Researcher: The binder covers a surface of strands, loops and a helix on methylated-DNA--[protein]-cysteine S-methyltransferase from Catenovulum.

The target sequence is: MRPIAQAIIMTPIGKIAVMNTEQALTQIDLQAQSVPYQLAAANSLTSIIVEQINAYFAKEIETFELPIDVKGTQFQEKVWRALGDIPFGKCLTYGELATHIETSARAIGGACRNNPIPIVIPCHRIVAANGIGGYSGQWRLGRKVDIKRWLLKHEQSEERQSR

The starting 93-residue minibinder is: SKYLKRVKILVELLKETDDPEDILLALLQILLIIVRGLISDRSEFDEWVELAKEAFENKDKKKLIEIFKELIEEAESEEEKKKLQEIFKEVQQ

Backbone model:
Amino acid sequence: MRPIAQAIIMTPIGKIAVMNTEQALTQIDLQAQSVPYQLAAANSLTSIIVEQINAYFAKEIETFELPIDVKGTQFQEKVWRALGDIPFGKCLTYGELATHIETSARAIGGACRNNPIPIVIPCHRIVAANGIGGYSGQWRLGRKVDIKRWLLKHEQSEERQSR
Amino acid sequence: SKYLKRVKILVELLKETDDPEDILLALLQILLIIVRGLISDRSEFDEWVELAKEAFENKDKKKLIEIFKELIEEAESEEEKKKLQEIFKEVQQ
Repeated sequence: MRPIAQAIIMTPIGKIAVMNTEQALTQIDLQAQSVPYQLAAANSLTSIIVEQINAYFAKEIETFELPIDVKGTQFQEKVWRALGDIPFGKCLTYGELATHIETSARAIGGACRNNPIPIVIPCHRIVAANGIGGYSGQWRLGRKVDIKRWLLKHEQSEERQSR
Repeated sequence: SKYLKRVKILVELLKETDDPEDILLALLQILLIIVRGLISDRSEFDEWVELAKEAFENKDKKKLIEIFKELIEEAESEEEKKKLQEIFKEVQQ
């Protein structure tokens, strides 16, 4: 049974669904077309999450400041934390991250495929040594938009908001 | 004025779709961003949000557009009001 989305957001990469508790963001679904939907309440955590996602696509923020609660194996959580350390607009290869946290590139790929909150945990910032590479979420999505490529281009563009 | 950049992104998405459900969702998102940008009083904020949500749930595009027009009058500066009026013209196309 799919969880009920607290928000569905129109974005340049398509509709995305947000699932959160009162305390934390728990899931982002990049294929939101049939996800059950409940409108965001004013001043709820959902509203804060939606605001930051809108700001990310508008290039007004480069980091998310959100409470997250994602469940995985100890290894998956280690990978997801390491992904979070990759700065906006920067990339690592699977091998580079694997060396950093002392594992294999294949194991990194597995943890990325199981990332419950893509975009916020930036698995799109891990690439193959010979380019963007495979990203299992992309081929499963079957969408007109290559989401990983779009996010990387978005983060690498010269358009930054003035401070 | 930060909110205007976010609104403009959604207006471009709205212009790229013919799907009635996407149009309603984009209009709702635009309104919620504008309400957050313009309305500081909690009670007024909740009232605007509930109006927008009700119109969306009723699939009432015309009402969503009317709410947008009414929100423009809540702008405190003439410059902000003019920018919102320009966006409103794009939404009606």

Modeller: Binder helix 1 lies against target Pro12, Ala58 and Glu60, helix 2 crosses Met10, and helix 3 meets the loop around Leu39. Every structure and outcome here reflects a computational prediction, not a laboratory measurement. Each variant mutates the incumbent, the best binder so far.

Researcher: What happens with leucine in place of Arg6 and valine in place of Lys53?

Modeller: A large predicted loss. The mutations remove Arg6's salt bridges to target Glu51 and Glu60 and Lys53's hydrogen bond to the target backbone at Ala40. No reliable pose emerges to show what replaces them.

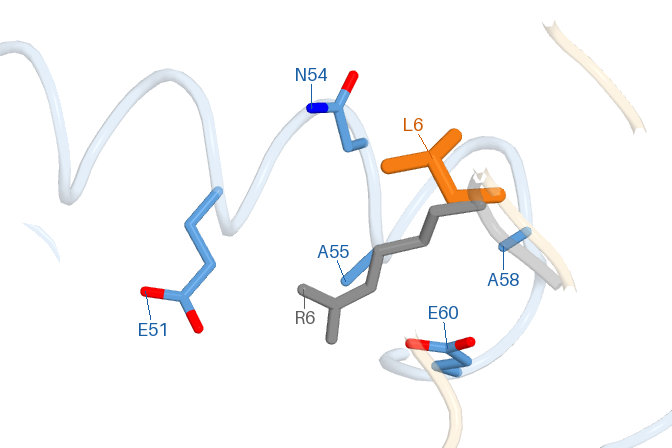
Leucine (orange) in place of Arg6 (gray), overlaid on the earlier pose, with target residues including Glu51 and Glu60 in blue. The close-ups each come from a single predicted structure, whose polar contacts are dashed; the text follows the consensus of the predictions, so the two can differ.

Researcher: Valine in place of Ile9, and phenylalanine in place of Ile33?

Modeller: That is predicted to bind far worse. Valine still touches target Pro12 and Ala58. Phenylalanine reaches target Asn54, but contacts with target Ile8, Ile9 and Ala42 disappear, perhaps because the ring shifts the binder.

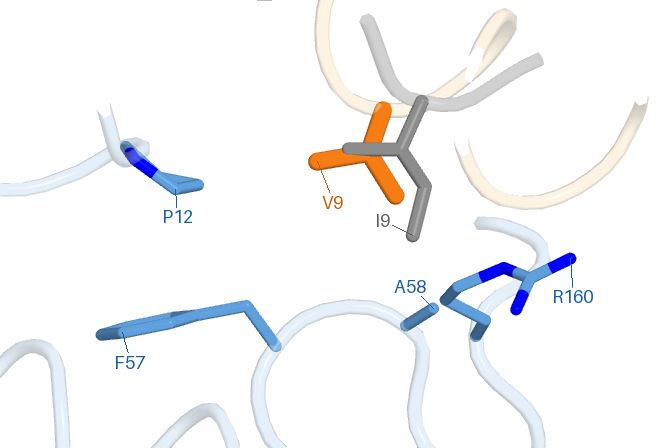
Valine in place of Ile9, near target Pro12 and Ala58.

Researcher: Valine in place of Ala26, with aspartate in place of Glu57?

Modeller: A much weaker binder is expected. Valine presses against target Met10, which binder Leu10 no longer touches, and the shorter aspartate lets go of target Leu39.

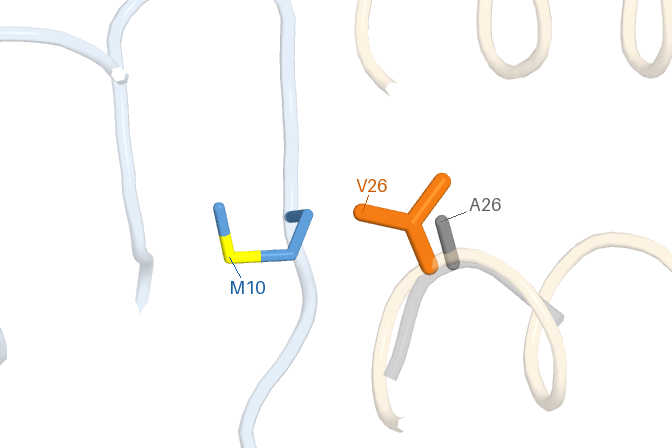
Valine in place of Ala26, beside target Met10.

Researcher: Tyrosine in place of Ile33, and glutamate in place of Asp46?

Modeller: The predicted loss is large. Tyrosine hydrogen-bonds to target Asn54, which isoleucine only grazes, while glutamate finds no steady partner. Packing on target Ile9 and Ala42 again disappears, suggesting that rings fit poorly at binder position 33.

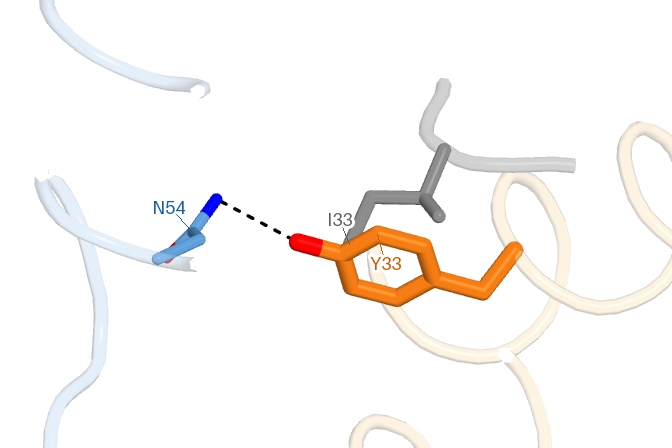
Tyrosine in place of Ile33, beside target Asn54.

Researcher: Tyrosine in place of Arg6, plus leucine in place of Arg36?

Modeller: This variant is predicted to bind much worse. Tyrosine trades the salt bridges for a hydrogen bond to target Glu51, and position 36 loses its marginal contacts. Either mutation could be responsible.

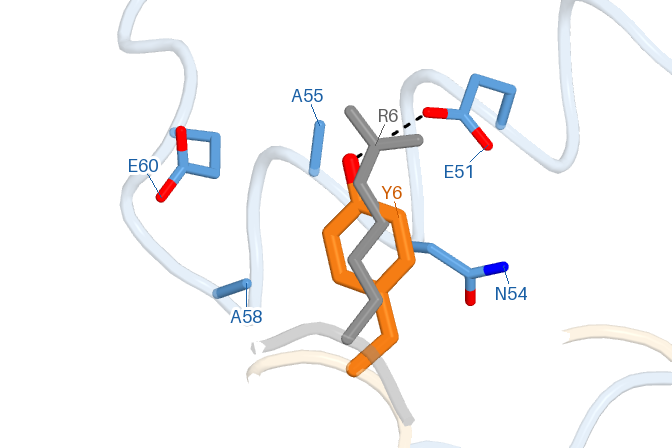
Tyrosine in place of Arg6, near target Glu51, Asn54 and Glu60.

Researcher: Phenylalanine in place of Leu25, and histidine in place of Val49?

Modeller: A predicted gain, and both mutations enter the incumbent. Leucine touches target Ile8, Met10 and Lys15, whereas phenylalanine reaches target Ile9, Tyr37, Gln38 and Leu39. Histidine meets target Leu39 and Ala42, where valine has no steady contact. Fuller coverage of this loop plausibly helps.

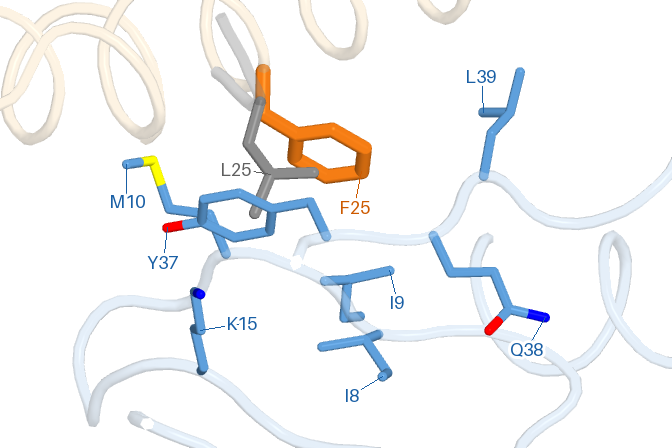
Phenylalanine in place of Leu25, among target Ile9, Met10, Tyr37 and Leu39.

Researcher: Arginine in place of Lys2, with tyrosine in place of Phe25?

Modeller: Predicted binding is about the same, so the incumbent stays. Position 2 still only brushes target Glu60, and tyrosine preserves the ring's packing against target Ile9, Tyr37 and Leu39.

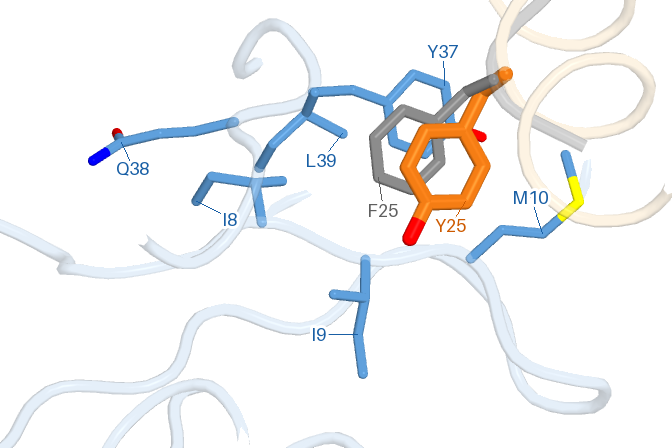
Tyrosine in place of Phe25, near target Tyr37 and Leu39.

Researcher: Tryptophan in place of Asp22, and valine in place of His49?

Modeller: A far weaker binder is expected. Aspartate's hydrogen bond to target Tyr37 and histidine's reach to the loop are given up, although the new pose is too uncertain to interpret.

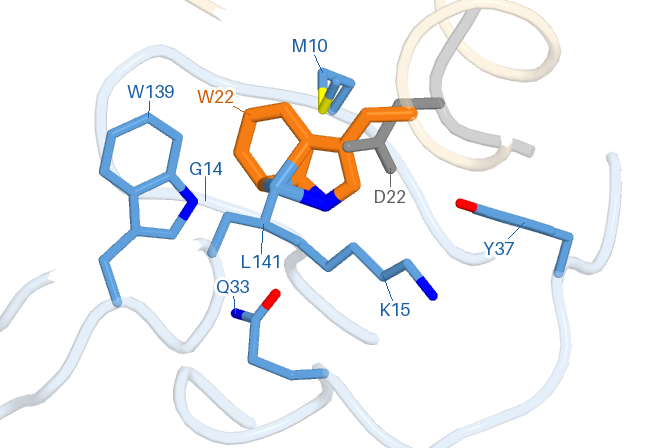
Tryptophan in place of Asp22, with target Met10, Lys15 and Tyr37.

Researcher: Tyrosine in place of Leu13, plus phenylalanine in place of Asp22?

Modeller: Another large predicted loss. Leucine spans target Met10, Thr11 and Pro12, but tyrosine touches only Pro12. Phenylalanine keeps target Met10 and loses Tyr37, so both larger side chains reach less.

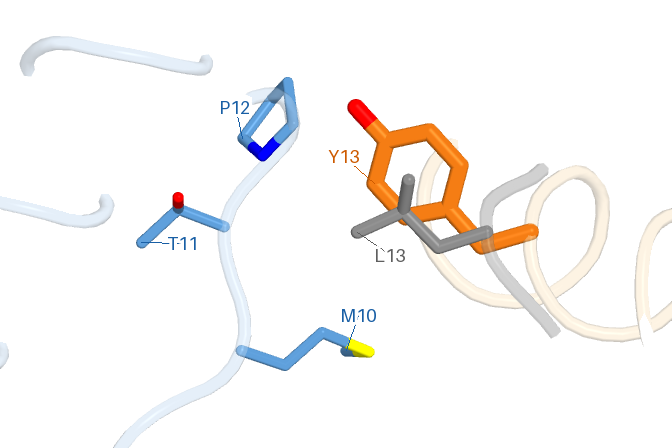
Tyrosine in place of Leu13, near target Met10, Thr11 and Pro12.

Researcher: Tyrosine in place of Glu21, and isoleucine in place of Asp22?

Modeller: It is predicted to bind far worse, with no dependable pose. Glu21 pairs with target Lys15, and both acidic residues hydrogen-bond to target Tyr37. Removing them may leave helix 2 poorly anchored.

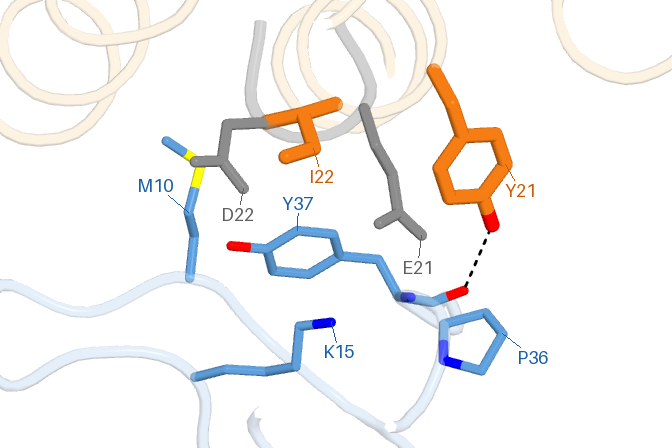
Tyrosine in place of Glu21 and isoleucine in place of Asp22, with target Lys15 and Tyr37.

Researcher: Histidine in place of Lys2, with tyrosine in place of Asp46?

Modeller: Essentially no change is predicted, and neither is kept. Position 2 remains marginal, while position 46 exchanges a hydrogen bond to target Asn43 for packing against Ala42, possibly an even trade.

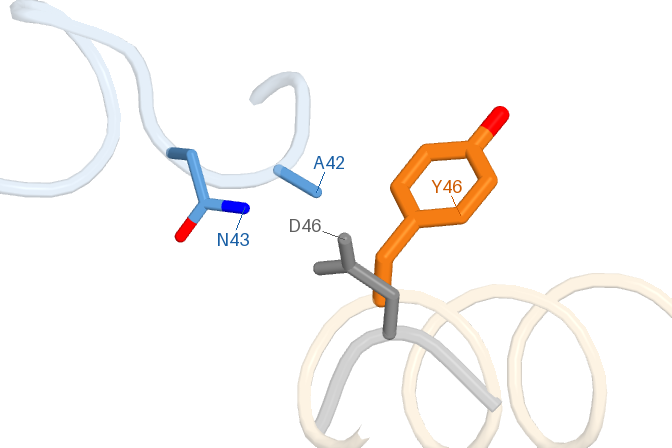
Tyrosine in place of Asp46, beside target Ala42 and Asn43.

Researcher: Asparagine in place of Phe25, and lysine in place of Arg36?

Modeller: A predicted loss. Lysine preserves the salt bridge that Arg36 now makes with target Glu51. The small, polar asparagine retains only target Tyr37 of the ring's partners, making it the likelier cause.

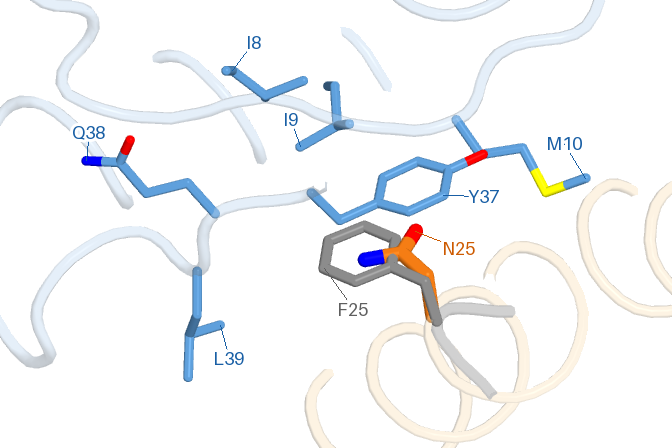
Asparagine in place of Phe25, near target Ile9, Tyr37 and Leu39.

Researcher: Leucine in place of Arg6, plus methionine in place of Leu13?

Modeller: This is expected to be a weaker binder. Methionine keeps Leu13's partners, but Leu6 touches only target Asn54, giving up Ala55, Ala58 and Glu60. That reduced coverage may explain it.

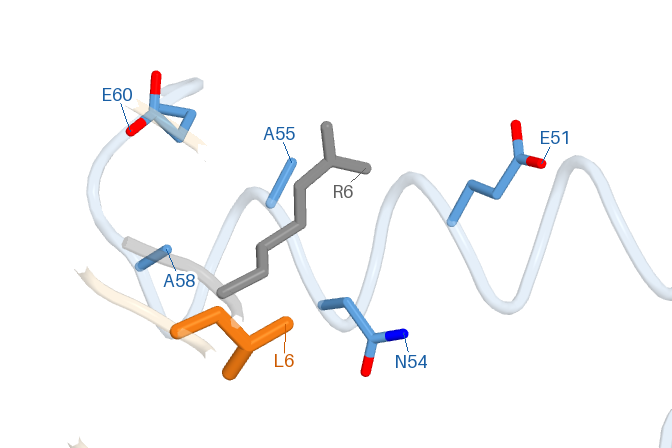
Leucine in place of Arg6, near target Asn54, Ala58 and Glu60.

Researcher: Lysine in place of Leu32, and histidine in place of Asp46?

Modeller: It is predicted to bind worse. Neither new residue holds a steady contact, so leucine's packing against target Leu39 and aspartate's hydrogen bond to Asn43 both go. A charge probably suits that nonpolar leucine partner poorly.

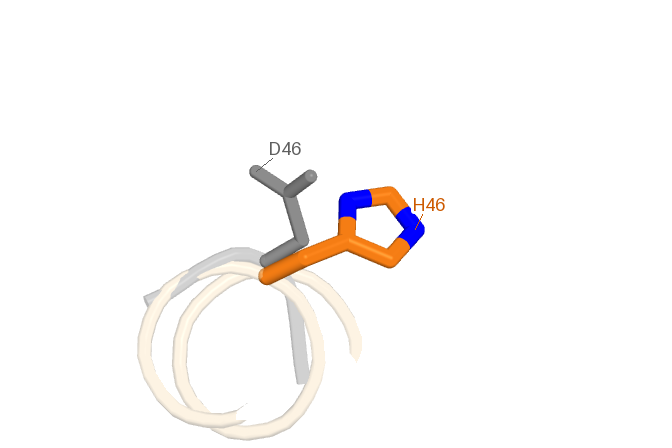
Histidine in place of Asp46, with the old binder overlaid on the new pose and no target residue close enough to draw.

Researcher: Isoleucine in place of Arg6, with alanine in place of Leu28?

Modeller: That is predicted to bind better and becomes the incumbent. Isoleucine keeps target Asn54, Ala55, Ala58 and Glu60 covered, while binder Lys5 takes over the Glu60 salt bridge. Alanine still touches target Leu39. Isoleucine's branching may fit better than leucine's at position 6, though neither mutation is isolated.

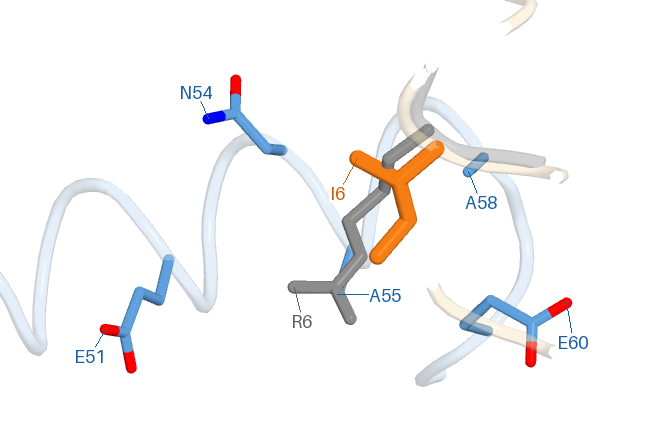
Isoleucine in place of Arg6, against target Asn54, Ala55 and Ala58.

Researcher: Valine in place of Ile9, and phenylalanine in place of Leu10?

Modeller: A stronger binder is expected, and both carry forward. Valine retains target Pro12 and Ala58. Where leucine only skims target Met10, phenylalanine spans Met10 and Asn54, plausibly filling space between strand and helix.

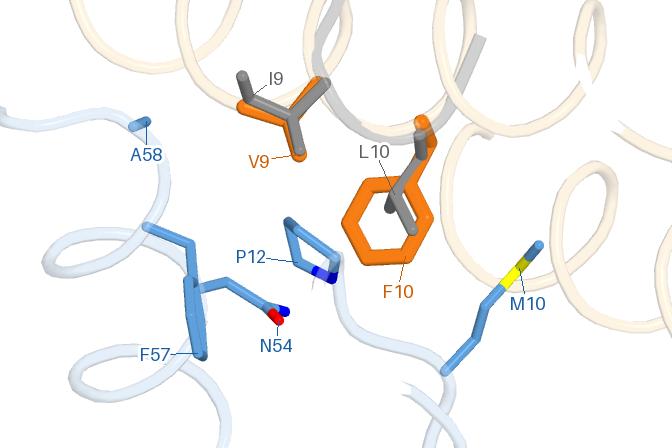
Valine in place of Ile9 and phenylalanine in place of Leu10, near target Met10, Pro12 and Asn54.

Researcher: Valine in place of Phe25, plus glutamate in place of Arg42?

Modeller: Predicted binding is roughly level, leaving the incumbent in place. Valine keeps target Met10 and Tyr37 but loses target Ile9 and Leu39, and glutamate drops the hydrogen bond to target Asn43. Binder Gln29 regains target Met10, which may compensate.

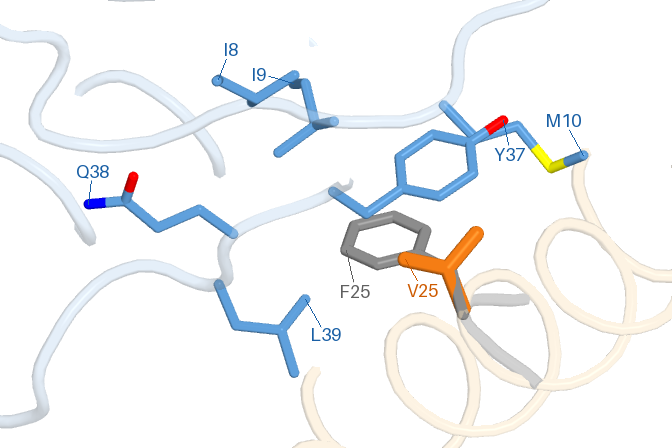
Valine in place of Phe25, near target Met10, Tyr37 and Leu39.

Researcher: Alanine in place of Lys8, and leucine in place of Asp22?

Modeller: A predicted loss. Position 8 has no steady contact either way. Leucine still touches target Met10 and Tyr37 but cannot make aspartate's hydrogen bond, suggesting that bond matters. Helix 1 also loses some packing.

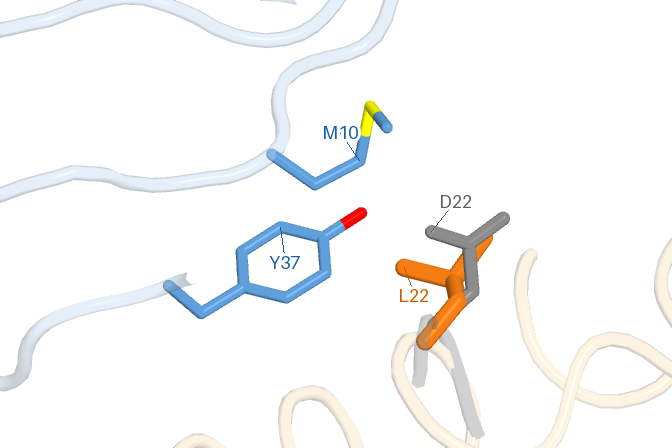
Leucine in place of Asp22, beside target Met10 and Tyr37.

Researcher: Which design is best overall?

Modeller: The incumbent carrying Ile6, Val9, Phe10, Phe25, Ala28 and His49. It is predicted to bind far better than the start, with a confidently modelled interface.

Its sequence is: SKYLKIVKVFVELLKETDDPEDILFALAQILLIIVRGLISDRSEFDEWHELAKEAFENKDKKKLIEIFKELIEEAESEEEKKKLQEIFKEVQQ

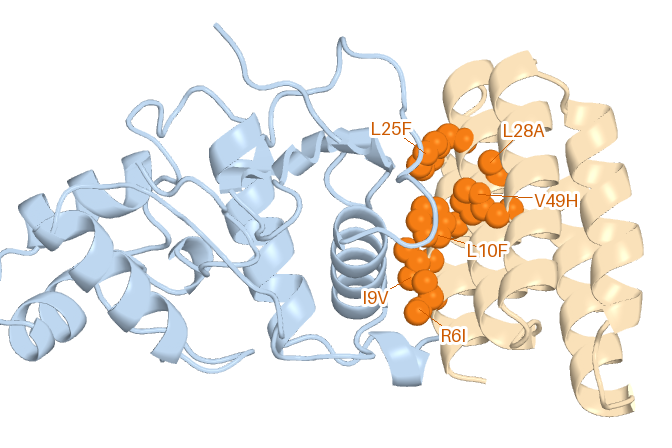
The final complex, with the target pale blue, the binder pale orange and the changed side chains as orange spheres.

Researcher: What does this target want from a binder?

Modeller: The predictions favor nonpolar coverage with polar anchors around it. Binder Ile6, Val9, Phe10 and Leu13 cover target Met10, Pro12 and the helix from Asn54 to Ala58. A hydrophobic side chain at binder position 25, not necessarily aromatic, joins Ala28, Leu32, His49 and Phe56 along the target loop from Tyr37 to Ala42. Binder Asp22 hydrogen-bonds to target Tyr37, while binder Lys5 and Arg36 offer positive charges to target Glu60 and Glu51.

On the binder, the predictions disfavor hydrophobic replacements for Asp22, rings at 13 or 33, leucine or tyrosine at 6, asparagine at 25 and lysine at 32. Because the mutations come in pairs, each of these preferences is an inference.